# Fitting a minibinder to a bacterial DUF4258 protein

The surface we are looking at belongs to a bacterial DUF4258 domain-containing protein. It spans a helix, several strands and their neighbouring loops, and it is dotted with arginines, histidines and acidic residues. A 70-residue minibinder covered it with its second helix, its third helix and the loop between them. Every structure and change in binding here was computed, not measured.

The target sequence: MENVKYELSQHALIRLQERKVESAWLEQVITQPEKTEPDPDDPALEHRLAAIAERGYRVLRVVCDPRATPLKIITVHFDRSVKGKL

The starting binder: MSVISRREFRRLARAARRSGISEADQELLYAVEDFLYMREGIMPRPSRAERRQYRLDLRQLRRLRRRVAA

This is the structural model for those sequences.
């Protein structure tokens, strides 16, 4: 297994803890996204999406800044609008 | 379309959690909360698809409110 480097914003850290998002799921999405899109307001930010098998294939959307080293995670959420449509 | 205020949402969420809710209901509460954050500018703005899903989520939230009030 590769060592995945990333840094969480304070907001993202709190959300991961509150929503019980496992680091393995986050790492899956950022390293193996099924879909990537630019942010509609800041095109330098990316949205990375993948379905999480352990959560019934619900789609985790990760908003990140790929210009940062290590990759900066801005926020995450499960996006119900795209379940089953990746 | 209908919108729930942050204050109304917080009251409902607290009442629902006290009554014991299903995993599906908890996911619904999180989805509505996320949309409120998006509307407030705390999270990236919602897509057109996310706005459509929110309308469906609000209908389900009203059903949850009725169950909690019963």
């Amino acid at each position: 297994m590769e060592n995945v480097k990333y840094e969480l914003s304070q907001h993202a850290l709190i959300r991961l803890q509150e929503r019980k998002v496992e680091s393995a799921w986050l790492e899956q999405v950022i390293t193996q996204p099924e879909k990537t899109e630019p942010d509609p307001d800041d095109p330098a930010l990316e949205h990375r999406l993948a379905a999480i098998a352990e959560r019934g294939y619900r789609v985790l959307r990760v908003v990140c800044d790929p210009r940062a080293t290590p990759l900066k995670i801005i926020t995450v959420h499960f996006d119900r609008s795209v379940k089953g449509k990746l | 379309m209908s919108v729930i205020s942050r204050r109304e949402f917080r009251r409902l969420a607290r009442a629902a959690r006290r009554s014991g809710i299903s995993e599906a209901d908890q996911e619904l509460l999180y989805a509505v909360e996320d949309f409120l954050y998006m509307r407030e500018g705390i999270m990236p703005r919602p897509s057109r698809a996310e706005r459509r899903q929110y309308r469906l989520d609000l209908r389900q939230l009203r059903r949850l409110r009725r169950r909690v009030a019963a």

Each candidate was made from the working design, meaning the best binder so far, and compared with it. Mutations always refer to the binder.

## The connecting loop and its flanking helices

With Glu33Gln/Met43Thr in place, the target was predicted to be engaged far worse than by the starting design. On helix 2, Glu33 had formed a salt bridge with target Arg19, whereas glutamine hydrogen-bonded to target Asp41. In the loop, Met43 had rested against target Arg15 and His77, and threonine kept only His77. The whole binder sat differently, so neither mutation could be blamed alone.

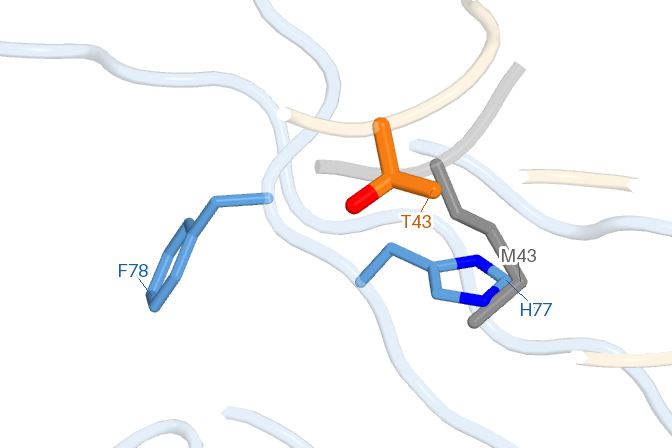
Met43Thr is shown near target His77 and Phe78, with the old side chain gray, the new one orange and target residues blue. Here and below, any dashes link polar atoms that lie close in one sampled model; the discussion ignores those that don't recur across predictions.

Pro44Glu/Gln53Arg rendered the modelled binder far less sticky. Loop residue Pro44 had nestled against target His47, Val63 and Thr75. In a changed pose, the glutamate paired with target Arg19, Arg55 and Arg58, while position 53 on helix 3 left target Arg80 and Ser81. New salt bridges apparently did not make up for the original fit.

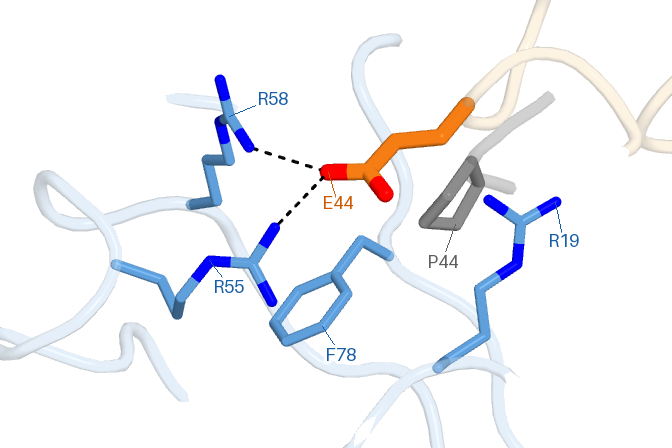
Pro44Glu is shown with target Arg19, Arg55, Arg58 and Phe78.

Ala49Gly/Glu50Asp, on helix 3, was expected to weaken the complex. Position 49 only grazed target Ser81 either way. Glu50 had hydrogen-bonded to target His77, and the shorter aspartate lost that bond while staying near the negative charge of target Asp79. It plausibly kept the repulsion without the compensation.

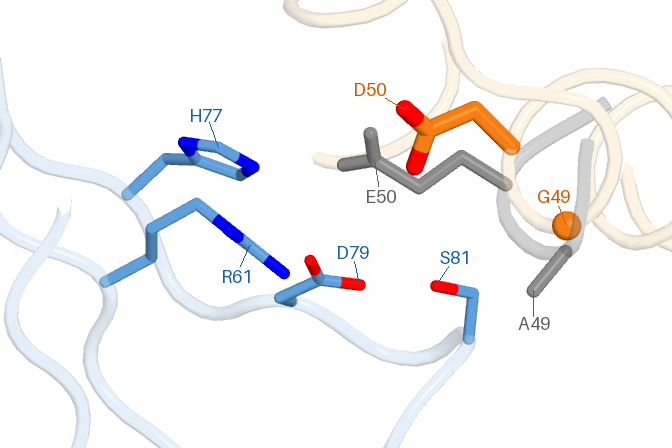
Ala49Gly/Glu50Asp is shown with target Arg61, His77, Asp79 and Ser81.

For Glu23Tyr/Arg45Gln, the computed verdict was much worse binding. Glu23 on helix 2 had hardly reached target Arg55, but Arg45 in the loop had lain against target Pro40 and formed a salt bridge with Asp41. This candidate could not be placed reliably, so there were no new contacts to interpret.

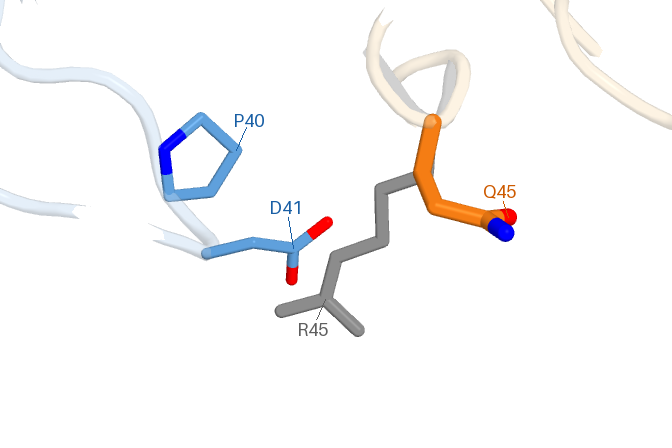
Arg45Gln is shown with target Pro40 and Asp41.

Glu27Gln/Ala31Leu left us with a far weaker predicted binder. On helix 2, Glu27 had paired with target Arg58, and Ala31 had touched target Arg80. Removing the charge may have been costly, but again no dependable pose emerged. The starting sequence remained the working design.

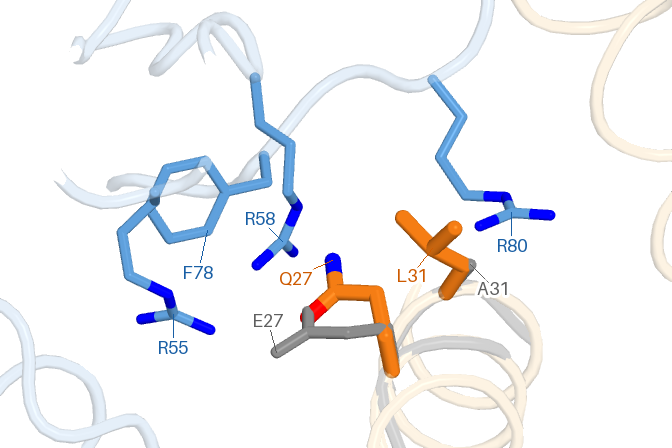
Glu27Gln/Ala31Leu is shown with target Arg55, Arg58, Phe78 and Arg80.

## Around target Asp79 and Arg80

The Glu50Gln/Gln60Glu candidate was predicted to bind more tightly, and it became the working design. Neutral Gln50 gave up the hydrogen bond to target His77 and made one to Asp79, replacing a close approach of like charges. Position 60, also on helix 3, had no lasting contact before or after. The binder's loop also gained contacts with target Asp39 and Pro40. Relief of repulsion was a tempting explanation, but the two mutations came together.

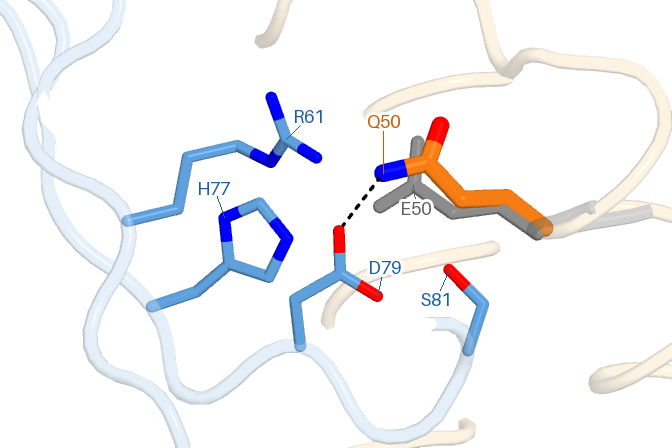
Glu50Gln is shown with target Arg61, His77, Asp79 and Ser81.

With Gln53Arg/Asp57Asn added, predicted engagement of the target was far poorer. Both helix 3 residues had leaned on target Arg80, and Asp57 had formed a salt bridge with it. Removing an acid and adding a positive charge beside that arginine was probably unfavorable, although the resulting pose was too uncertain to confirm it.

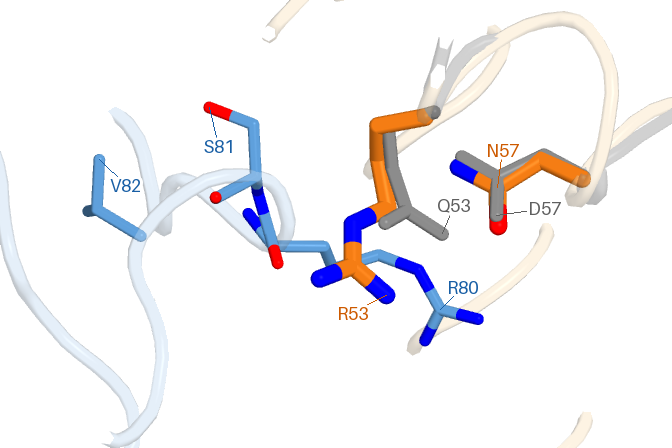
Gln53Arg/Asp57Asn is shown with target Arg80, Ser81 and Val82.

Asp34Asn/Gln50Lys made the binder much less sticky in the prediction. Asp34 on helix 2 had bridged target Arg15 and Arg19, and asparagine reduced that pairing to a hydrogen bond with Arg19. Lys50 gained a salt bridge to target Asp79 but approached the positive Arg61. Either the lost attraction or the new repulsion could have outweighed the gain.

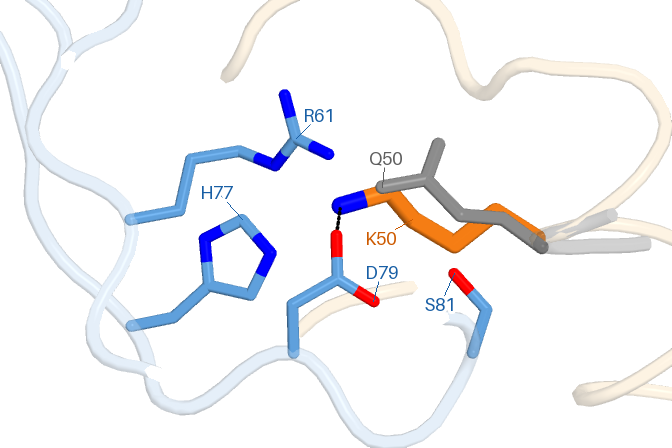
Gln50Lys is shown with target Arg61, His77, Asp79 and Ser81.

Met43Ser/Gln53Ser was expected to weaken the complex greatly. Met43 had covered target Arg15 and His77, while Gln53 had met target Arg80 and Ser81. Serines may have been too small to fill those spaces, though no trustworthy placement was found. The working design still carried only Glu50Gln/Gln60Glu.

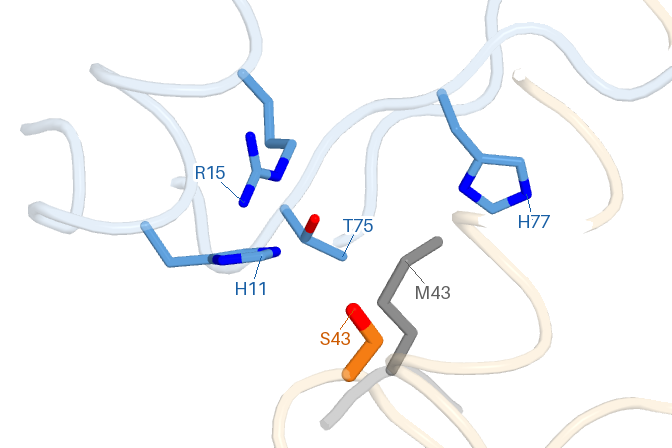
Met43Ser is shown with target His11, Arg15, Thr75 and His77.

## Helix 2 and the target's helix

Tyr30Asp/Tyr37Asp drew a computed verdict of improved binding, and both mutations were carried forward. Tyr30 had touched target Arg19 and hydrogen-bonded to the backbone of Glu18, whereas Asp30 formed a salt bridge with Arg19. Tyr37 had only brushed the target, but Asp37 paired with target Arg15 and hydrogen-bonded to His11. Binder Ile42 and Met43 also settled against that histidine. The added acids seemed to complement this arginine-bearing helix.

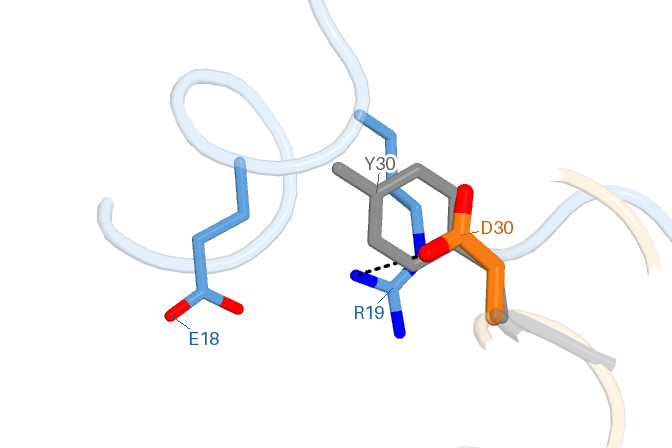
Tyr30Asp is shown with target Glu18 and Arg19.

Ala31Leu/Met43Leu gave a weaker predicted binder than this new working design. Leu31 still touched target Arg80. Leu43 kept target Thr75 and His77 but lost His11, perhaps because a branched side chain lacks methionine's reach. Elsewhere, binder Asp34 lost its salt bridge to target Arg15, while binder Glu60 gained one to target Arg80.

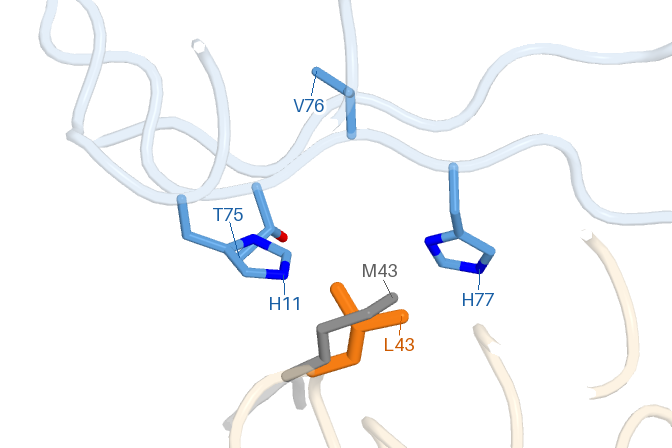
Met43Leu is shown with target His11, Thr75, Val76 and His77.

The Glu33Ser/Asp34Glu candidate was expected to bind less tightly than the working design. Each original acid had paired with both target Arg15 and Arg19. Ser33 scarcely reached either, and Glu34 bridged only to Arg19. Binder Asp37 also lost its hydrogen bond to target His11. Both the amount of charge and its placement may have mattered.

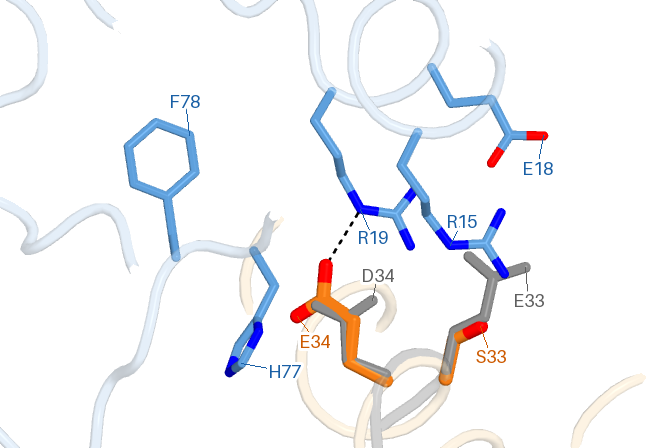
Glu33Ser/Asp34Glu is shown with target Arg15, Glu18, Arg19 and His77.

## Across the target's strands and their borders

With Arg45Asn/Gln50Met in place, the modelled target was engaged about as well as before, and the working design stayed. Asn45 replaced the salt bridge to target Asp41 with a hydrogen bond. Met50 lost the hydrogen bond to target Asp79 but lay against both it and Arg61. Neither original interaction appeared indispensable.

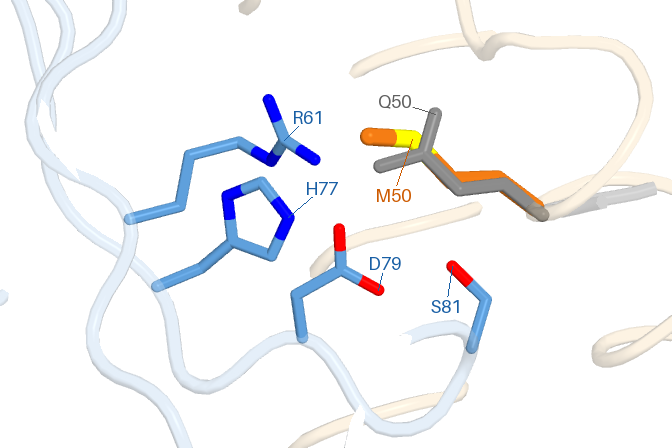
Gln50Met is shown with target Arg61, His77, Asp79 and Ser81.

Ala49Gly/Gln50Glu rendered the binder about equally sticky in the prediction and was not kept. Gly49 still grazed target Ser81, and Glu50 recovered its bond to target His77 along with its closeness to Asp79. That cast doubt on crediting the earlier gain to Gln50 alone. It also suggested that aspartate had been the main problem in Ala49Gly/Glu50Asp, although the surrounding sequence now differed.

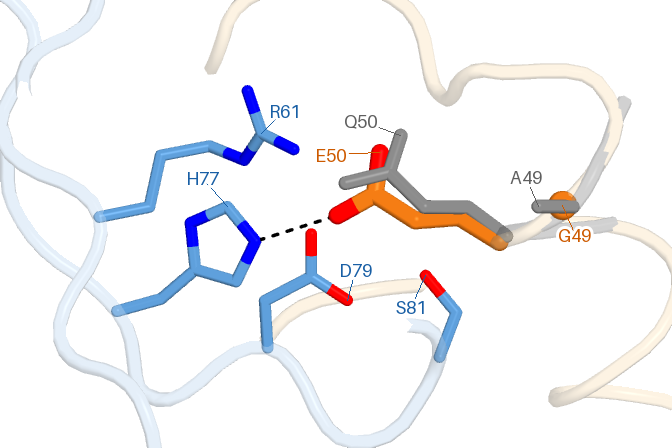
Ala49Gly/Gln50Glu is shown with target Arg61, His77, Asp79 and Ser81.

For Asp30Tyr/Leu58Arg, computed binding held roughly steady, so the working design was unchanged. Tyr30 traded the salt bridge with target Arg19 for its old bond to the Glu18 backbone. Position 58 on helix 3 made no consistent contact in either form. By inference, Asp37 may have contributed more than Asp30 when the two arrived together.

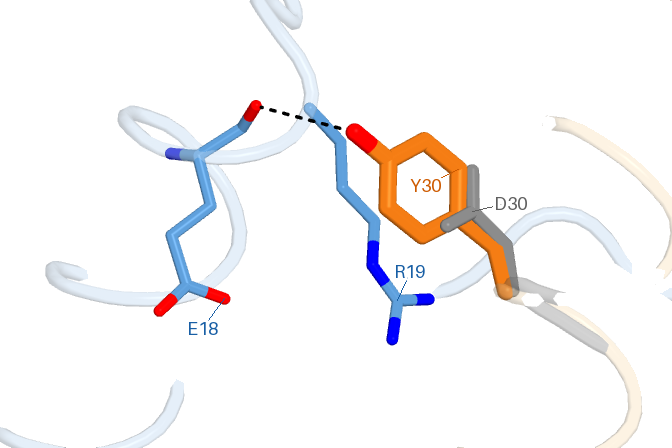
Asp30Tyr is shown with target Glu18 and Arg19.

Met38Leu/Pro44His was expected to weaken the complex severely. Met38 on helix 2 had pressed against target His77, which leucine hardly reached. Pro44 had fitted against target Asp39, His47 and Val63, and histidine kept only His47 of these while picking up Pro40. Both mutations plausibly loosened the fit over the target's strands.

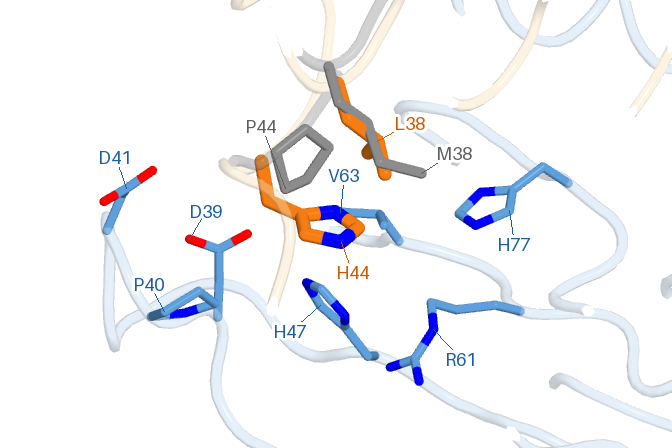
Met38Leu/Pro44His is shown with target Asp39, Pro40, His47, Val63 and His77.

## The whole interface

The best design overall carried Tyr30Asp/Tyr37Asp/Glu50Gln/Gln60Glu. It was predicted to bind far better than the start, and its interface was modelled with confidence.

Its sequence: MSVISRREFRRLARAARRSGISEADQELLDAVEDFLDMREGIMPRPSRAQRRQYRLDLRELRRLRRRVAA

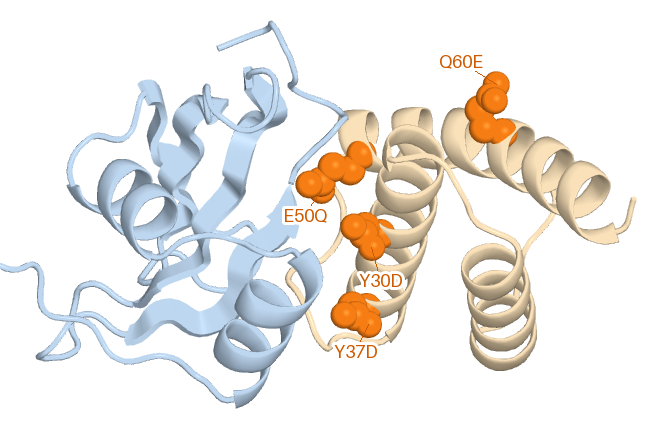
The final complex is shown with the target pale blue, the binder pale orange and side chains that differ from the start as orange spheres.

So what did this target want? Mutations came in pairs, so lessons about single positions remained inferences. The predictions favored an acidic face on binder helix 2, with Glu33, Asp34 and Asp37 facing the target's Arg15 and Arg19 patch, and Glu27 meeting target Arg58. They favored long, flexible methionines at binder positions 38 and 43 over target His77, and compact Pro44 against target His47 and Val63. Around target Arg80, they favored keeping the binder's small Ala31, polar Gln53 and acidic Asp57.

Other binder positions were more forgiving: 30 accepted aspartate or tyrosine, 45 arginine or asparagine, and 50 glutamine, methionine or glutamate. The predictions argued against neutralizing the acids at 27, 33, 34 and 57, shortening the methionines, replacing Pro44, or putting aspartate or lysine at 50 or arginine at 53.